The binder in this exercise lies against one face of a β-sheet in a sensory transduction regulator from Oceanirhabdus. That surface mixes a greasy middle with charged and polar edges. Every structure and every verdict on binding below was computed, and nothing was tested at the bench.

Target sequence: MLENTRKFHAYVVENNIPMNISESLKGYKVFKVPEIQEFNCGARANILVMITDDDLQVEIYLLNLLTVGEGKDKTAIYDYINRLNTQYPLSTFFENEGKINIRCTIPFNNNFDSKIIIDMINYLRQTVDEEYGRLRHLC
Starting binder, a 90-residue minibinder: MRRGSRRNSRRFRRLLRRLRRLLRRLARLVRRFRRRRGSREVEEDLERVEDLIERVEEYLERYPPEISEDQVEVYVDLASIFLFRLRRRR

The two are predicted to dock like this:
Amino acid sequence: MLENTRKFHAYVVENNIPMNISESLKGYKVFKVPEIQEFNCGARANILVMITDDDLQVEIYLLNLLTVGEGKDKTAIYDYINRLNTQYPLSTFFENEGKINIRCTIPFNNNFDSKIIIDMINYLRQTVDEEYGRLRHLC
Amino acid sequence: MRRGSRRNSRRFRRLLRRLRRLLRRLARLVRRFRRRRGSREVEEDLERVEDLIERVEEYLERYPPEISEDQVEVYVDLASIFLFRLRRRR
Repeated sequence: MLENTRKFHAYVVENNIPMNISESLKGYKVFKVPEIQEFNCGARANILVMITDDDLQVEIYLLNLLTVGEGKDKTAIYDYINRLNTQYPLSTFFENEGKINIRCTIPFNNNFDSKIIIDMINYLRQTVDEEYGRLRHLC
Repeated sequence: MRRGSRRNSRRFRRLLRRLRRLLRRLARLVRRFRRRRGSREVEEDLERVEDLIERVEEYLERYPPEISEDQVEVYVDLASIFLFRLRRRR
């Protein structure tokens, strides 16, 4: 187990954060919250943390926030997402396979900090809480 | 006694169908990218996707397949992530 992966695993265990190593891929370790998380706004998402084997980068995904309905105006959705990504510079909303998601990437450059990962998960949750209603209306 | 197998639930079958669709799309993208030289970052993702495809296929070909509904969901999520990553690098 790589040093930063070990640090993050120890941190979530020590702080009773319900994340487990779900998969080891070539070049990545994947932590996942085992149950779908419900947000204050009523959104539900899968939360994944991916740590690269070179310990230089962490990717955080909150997946499947919304499904884009049949016949919805994707141009309006993409225009709104572009505005959100400008307004919230630490995150990226994106549509993929008819699902609306949010992500961020954290470069560590030898200064890994497990707390920053958790703080960024909470930042993404707060961003979703603020914008979910408008996104839901367009989807 | 075989009880409570989640492999046959309605949700499990739905997730498997989605996973198979995503893996087919990923395999097509991998073939397209392999026809040309890509950046180091693209090449690394291609290797990761190929590894993912091989693992999932191996699980699904074994009898009985030893894969839980939760693990299928992880693979759906990963396949979706790699599909997004590769599409934006075109």

On the target, L25, V30, M50, Y61, L63 and F94 supply the greasy surface. Around them sit the acidic E23, E59 and E97, the basic K26, K32, K99 and R103, and the polar N46 and N96. The binder meets this surface with three helices. Helix 3 crosses the middle, helix 2 lies near E23 and K26, and helix 1 reaches E97. Each variant below was compared with the running best, which at first was the starting binder.

### Trial 1: R48K+E73Q+I81A

Three binder residues changed. On helix 2, R48 hydrogen-bonded to the backbone of K26 and packed on Y28. On helix 3, E73 paired with K32 and hydrogen-bonded to N46, while I81 sat against M50, Y61 and L63.

The variant is predicted to be severely harmful, so the starting binder remained the running best. The model gave no reliable placement, leaving no new contacts to read. One likely factor is I81A, since alanine offers much less greasy surface, but the three replacements cannot be separated.

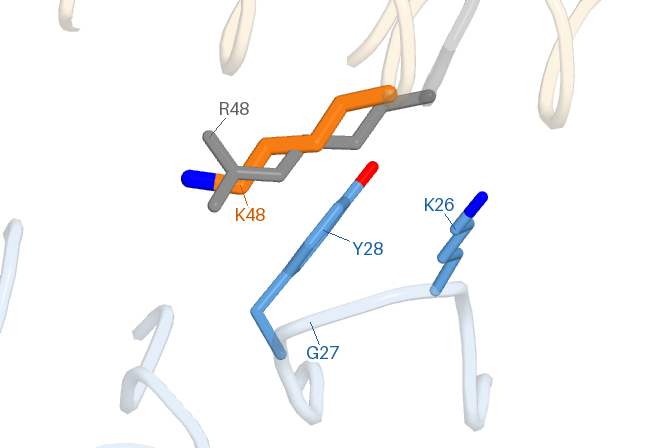
R48K on the binder, near K26, G27 and Y28 of the target, with the old side chain in gray, the new one in orange and the target's residues in blue. The close-ups each come from a single predicted structure, whose polar contacts are dashed; some don't hold up in repeat predictions, and the text doesn't count them.

### Trial 2: R55M+Y75S+I81F

R55, on helix 2, formed a salt bridge with E23, hydrogen-bonded to the backbone of S24 and packed on L25. Y75, on helix 3, hydrogen-bonded to E23 and packed against it. I81 again started in its greasy site, this time with a larger replacement.

The calculation strongly disfavored this variant, and the running best stood. Once more no trustworthy complex emerged. R55M probably contributed, because methionine has no charge to offer E23, though the blame may be shared.

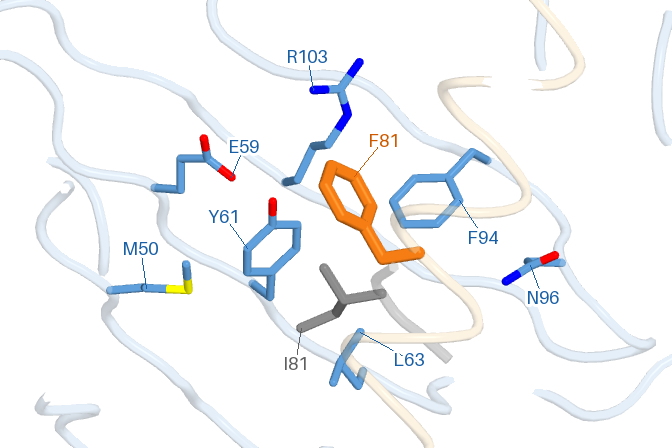
I81F on the binder, among M50, Y61, L63 and F94 of the target.

### Trial 3: D51E+V74Y+L78E

D51 on helix 2 hydrogen-bonded to the backbone of K26 and packed on that lysine. On helix 3, V74 packed on S22 and K32, and L78 touched E23, L25, V30 and M50.

This variant is expected to hurt binding badly, and it was set aside. The predicted interface could not be trusted. L78E is a plausible contributor, as it would put a negative charge among greasy residues and close to the acidic E23.

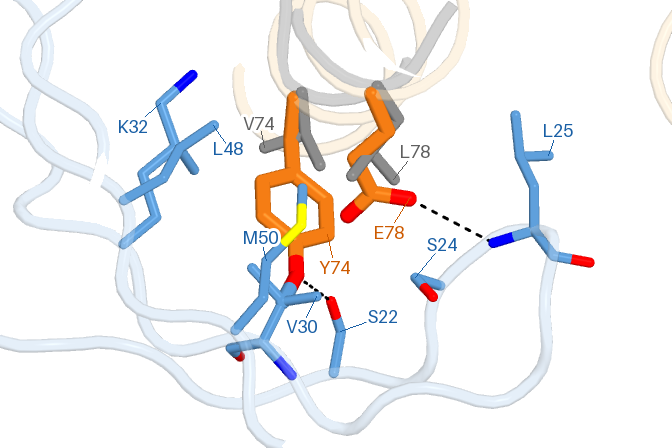
L78E and V74Y on the binder, near S22, L25, V30, K32 and M50 of the target.

### Trial 4: Q71R

This was a single replacement. Q71, on helix 3, made only slight contact with the target's E23.

Q71R is predicted to be helpful, and the variant became the running best. R71 now formed a salt bridge with E23. Opposite charges are the likely reason, and here no other replacement confuses the reading.

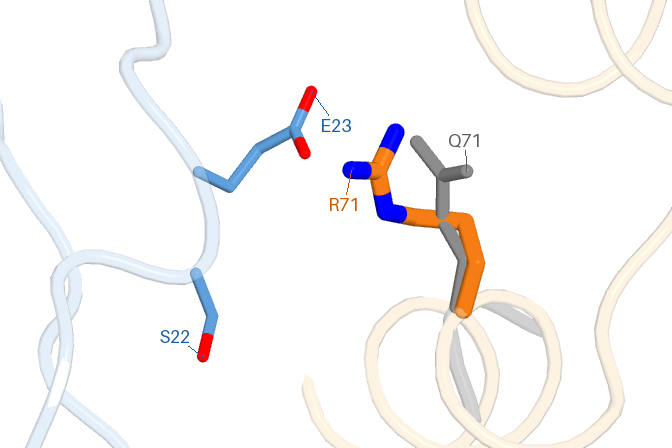
Q71R on the binder, beside S22 and E23 of the target.

### Trial 5: R25E+F84H

R25, on helix 1, packed on E97 and formed a salt bridge with it. F84, on helix 3, packed on F94 and R103.

The pair is expected to hurt, so the Q71R design stayed in place. E25 had no steady contact with the target, while H84 kept F94 and exchanged R103 for N96. Elsewhere, R21 picked up a salt bridge with E97, but D77 lost its own with K32. The likeliest problem is R25E, which set a negative charge near the negative E97.

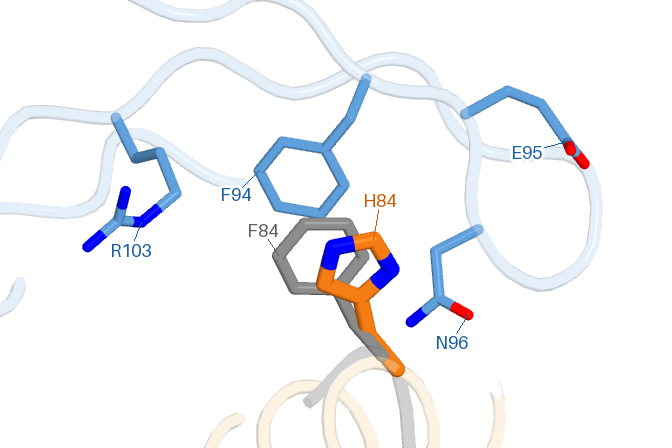
F84H on the binder, near F94, N96 and R103 of the target.

### Trial 6: R48N+S80A+R85K

R48 packed on Y28 in the running best. S80, on helix 3, hydrogen-bonded to N96 through its own backbone, and R85, farther along that helix, formed a salt bridge with E59.

The calculation favored this combination, which became the running best. N48 only grazed K26, G27 and Y28. A80 kept the backbone hydrogen bond, as expected for a contact that does not use the side chain. K85 kept its salt bridge with E59 and added a hydrogen bond to Y28. That extra bond may have helped, but the gain belongs to the set.

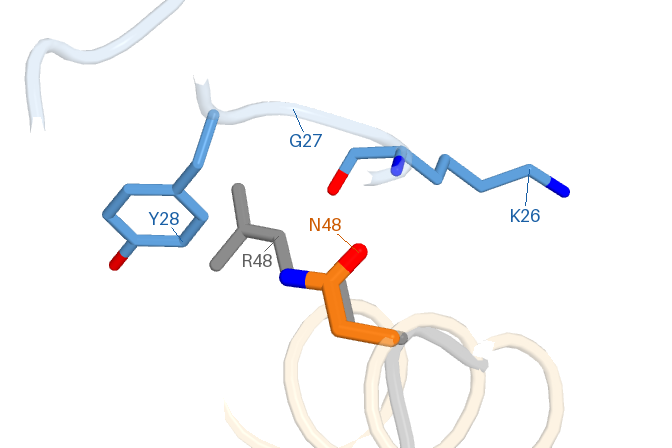
R48N on the binder, near K26, G27 and Y28 of the target.

### Trial 7: L52Y+F82H+R88H

L52, on helix 2, lightly touched L25. F82, on helix 3, packed on L25, Y28 and M50. R88, near the end of helix 3, lay close to R103, which carries the same charge.

Taken together, these replacements are predicted to be harmful, and the running best was kept. Y52 did pack on L25, and H88 left the neighborhood of R103. H82, however, held only Y28, by packing and a hydrogen bond, and D77 lost its salt bridge with K32. Histidine is more polar than phenylalanine, which probably suited the greasy L25 and M50 less well.

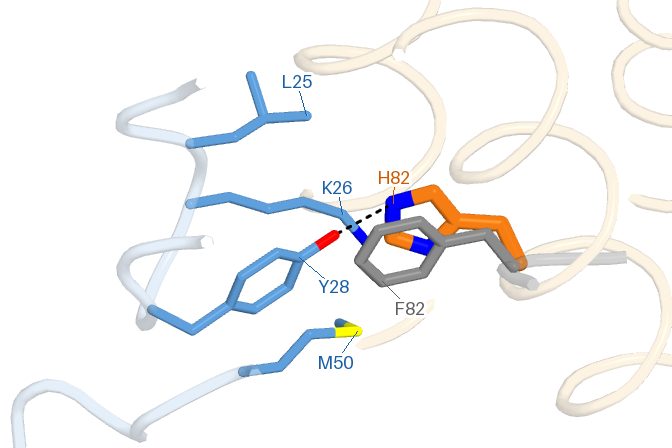
F82H on the binder, near L25, Y28 and M50 of the target.

### Trial 8: L22Y+D45L

L22, on helix 1, packed on E97. D45, on helix 2, had no steady contact with the target.

This variant is predicted to be helpful and was carried forward as the running best. Y22 still packed on E97, and L45 still touched nothing steadily. D51 regained its hydrogen bond to the backbone of K26 and its packing there. The larger tyrosine may cover E97 better, but the contacts do not settle which replacement mattered.

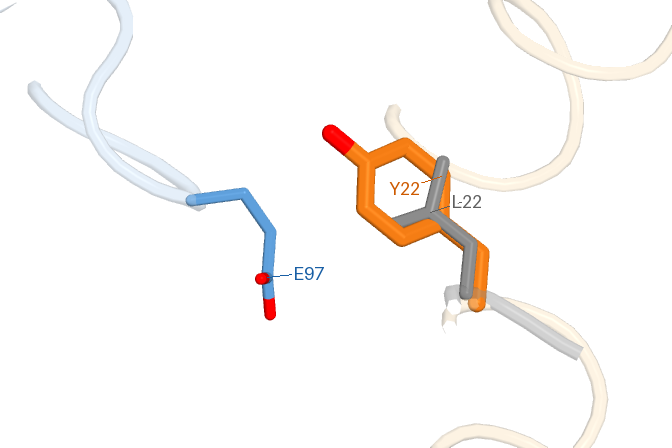
L22Y on the binder, against E97 of the target.

### Trial 9: I81Q

Only I81 changed, the helix 3 residue packed on M50, Y61 and L63.

I81Q is predicted to be severely harmful, and the running best was unchanged. The model could no longer place the binder with confidence. With a single replacement the inference is fairly clean: a polar side chain is a poor substitute for a greasy one at this site.

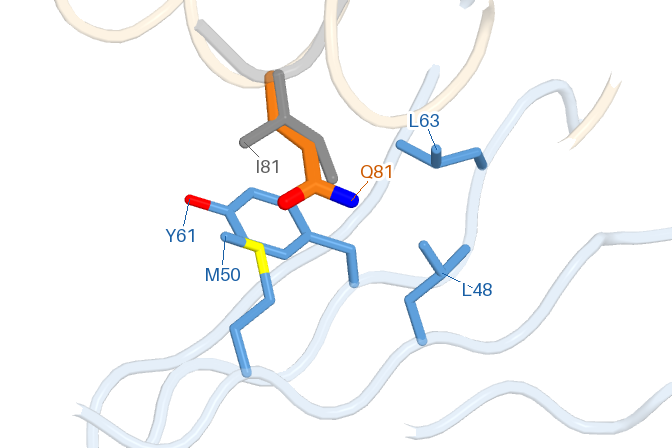
I81Q on the binder, laid onto the earlier design's pose, near M50, Y61 and L63 of the target.

### Trial 10: I81L+F82A

I81 kept the contacts just described, and its neighbor F82 packed on L25, Y28 and M50.

The calculation disfavored this pair by a wide margin, so it was dropped. L81 packed on Y61, L63 and F94 but no longer on M50, and A82 had no steady contact. R25 also stopped packing on E97, and D77 lost its salt bridge with K32. The small alanine probably left the F82 site poorly covered, though I81L may have added to the damage.

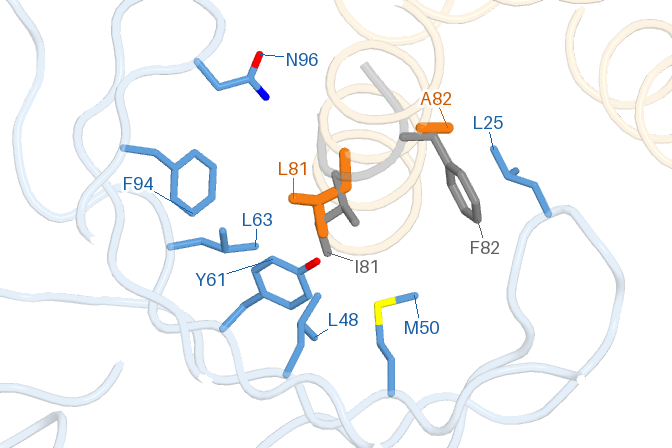
I81L and F82A on the binder, near L25, M50, Y61, L63 and F94 of the target.

### Trial 11: N48D+E73D+F84Y

N48 only brushed K26, G27 and Y28. E73 hydrogen-bonded to N46, and F84 packed on F94 and R103.

The combination is predicted to be harmless, neither better nor worse, and the running best stayed. D48 touched K26 and Y28 lightly. D73 kept its bond to N46 and added a salt bridge with K32, and Y84 held both of the old partners. Conserved character offers a likely explanation: position 73 stayed acidic and position 84 stayed aromatic.

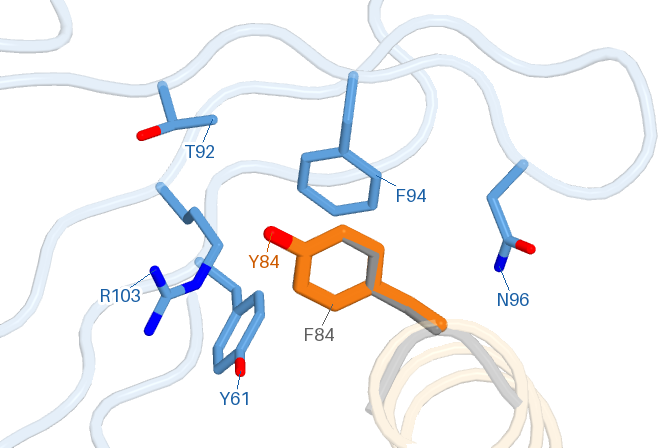
F84Y on the binder, near F94 and R103 of the target.

### Trial 12: R25G+R71Y+R87V

All three arginines faced acidic residues. R25 and R87 formed salt bridges with E97, R87 also hydrogen-bonded to N96, and R71 paired with E23.

The variant is expected to hurt severely, and it was not adopted. No dependable complex was predicted. Losing three positive charges opposite acidic residues is the likely reason, although the result does not say which loss weighed most.

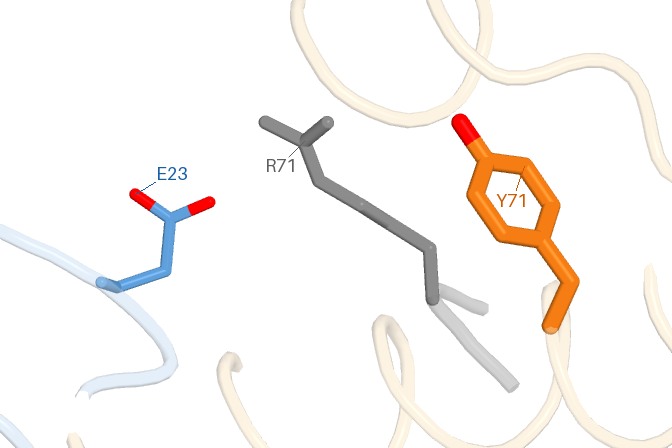
R71Y on the binder, laid onto the earlier design's pose, beside E23 of the target.

### Trial 13: R18L+E73Y+D77E

R18, on helix 1, sat near the like-charged K99. E73 hydrogen-bonded to N46. D77, on helix 3, formed a salt bridge with K32, hydrogen-bonded to N46 and packed on L48 and L63.

By the model's reckoning the set is strongly harmful, and the running best survived. L18 made no steady contact, and Y73 kept N46. E77 retained only its packing on L63. Glutamate has the same charge as aspartate but is longer, so a poorer fit at position 77 may be part of the cause. Removing the like charge near K99 did not rescue the set.

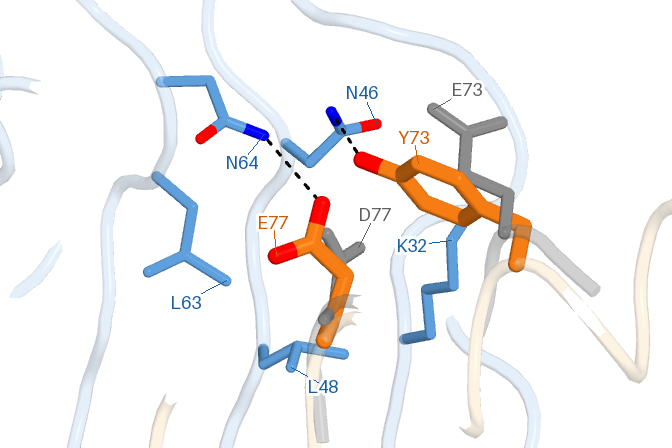
D77E and E73Y on the binder, near K32, N46, L48 and L63 of the target.

### Trial 14: R71N+L78V+A80S

R71 formed its salt bridge with E23, L78 packed on E23, L25 and V30, and A80 hydrogen-bonded to N96 through its backbone.

The calculation saw no real difference, and the running best was retained. N71 lost steady contact, V78 kept L25 and V30, and S80 kept the backbone bond. E73 gained a salt bridge with K32, which may have offset the one lost at E23.

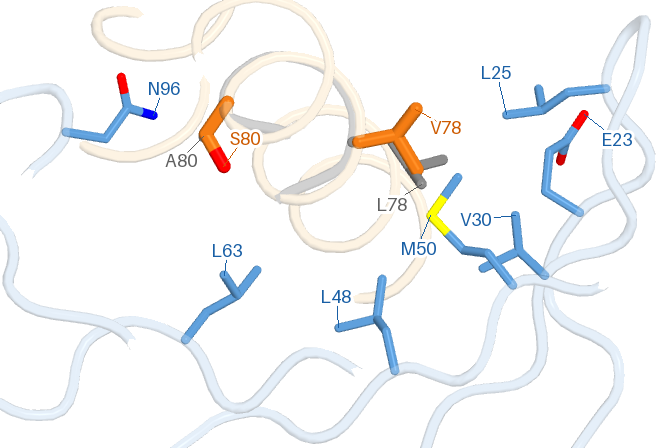
L78V and A80S on the binder, near L25, V30 and N96 of the target.

### Trial 15: R55K+L83F

R55 still held E23, the backbone of S24 and L25. L83, on helix 3, packed on E97.

This pair is predicted to be harmful, and it was not kept. K55 packed on L25 but lost both the salt bridge and the hydrogen bond, while F83 still packed on E97. D77 also lost its salt bridge with K32. Lysine keeps the charge but not arginine's shape or hydrogen-bonding capacity, a likely weakness here.

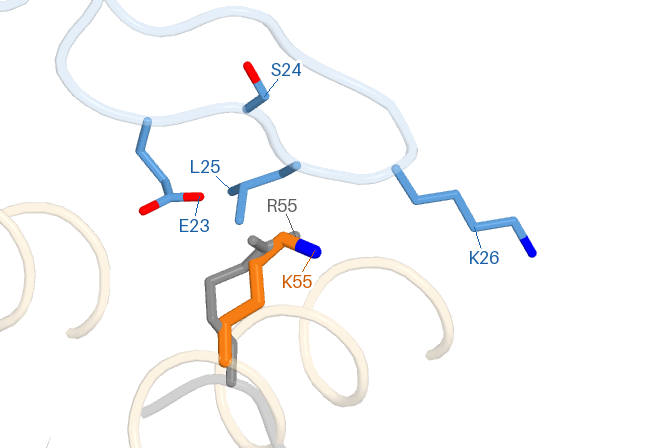
R55K on the binder, near E23, S24 and L25 of the target.

### Trial 16: K85A+R87N

K85 hydrogen-bonded to Y28 and formed a salt bridge with E59. R87 hydrogen-bonded to N96 and formed a salt bridge with E97.

The variant is expected to hurt severely, leaving the running best as it was. The model again found no reliable placement. Both replacements removed a positive charge facing an acidic residue, which probably explains much of the loss.

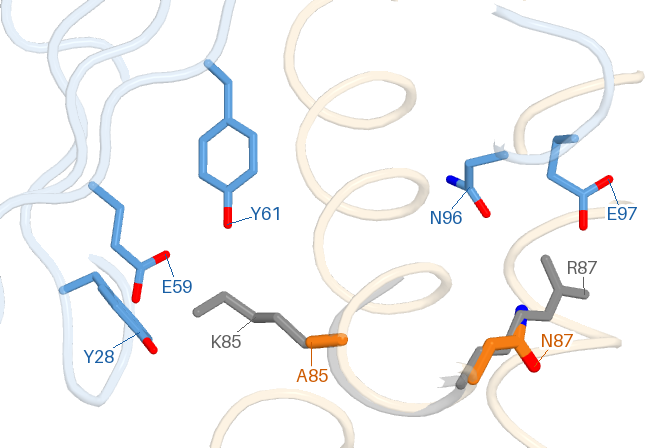
R87N and K85A on the binder, laid onto the earlier design's pose, near Y28, E59, N96 and E97 of the target.

### What this target wants from a binder

The best design overall was the one that emerged from trial 8. It carries L22Y, D45L, R48N, Q71R, S80A and R85K, and it is predicted to be far better than the starting binder.

Final binder: MRRGSRRNSRRFRRLLRRLRRYLRRLARLVRRFRRRRGSREVEELLENVEDLIERVEEYLERYPPEISEDRVEVYVDLAAIFLFKLRRRR

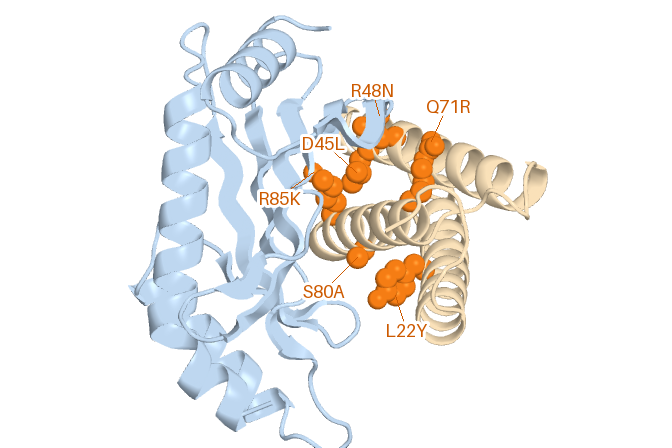
The whole final complex, with the target in pale blue, the binder in pale orange and the side chains that differ from the start as orange spheres.

The predictions favor a greasy center on helix 3. Isoleucine at position 81 is the firmest lesson: glutamine failed there alone, and alanine, phenylalanine and leucine all failed in combinations. Position 82 seems to want phenylalanine, and position 84 an aromatic that is not too polar, since tyrosine was tolerated and histidine came with a loss. Position 78 accepted valine in a neutral set, whereas glutamate appeared in a failed one.

Around that center, the predictions favor positive side chains facing the target's acidic residues: R25 and R87 toward E97, R55 toward E23, and K85 toward E59. R71 helped when added alone, yet a later set without it was neutral, so it looks useful rather than essential. At position 55, arginine looks preferable to lysine.

Acidic side chains suit the side facing K32 and N46. Aspartate at position 77 deserves protection, because its salt bridge with K32 was missing in several harmful variants, though that is only an association. Position 73 tolerated either acid. Positions 48 and 80 look more permissive, the latter because its bond to N96 comes from the backbone.

The things to avoid are polar or undersized residues in the greasy center, and negative charges facing E23, E59 or E97. Where replacements were tried together, these remain leads to test one at a time.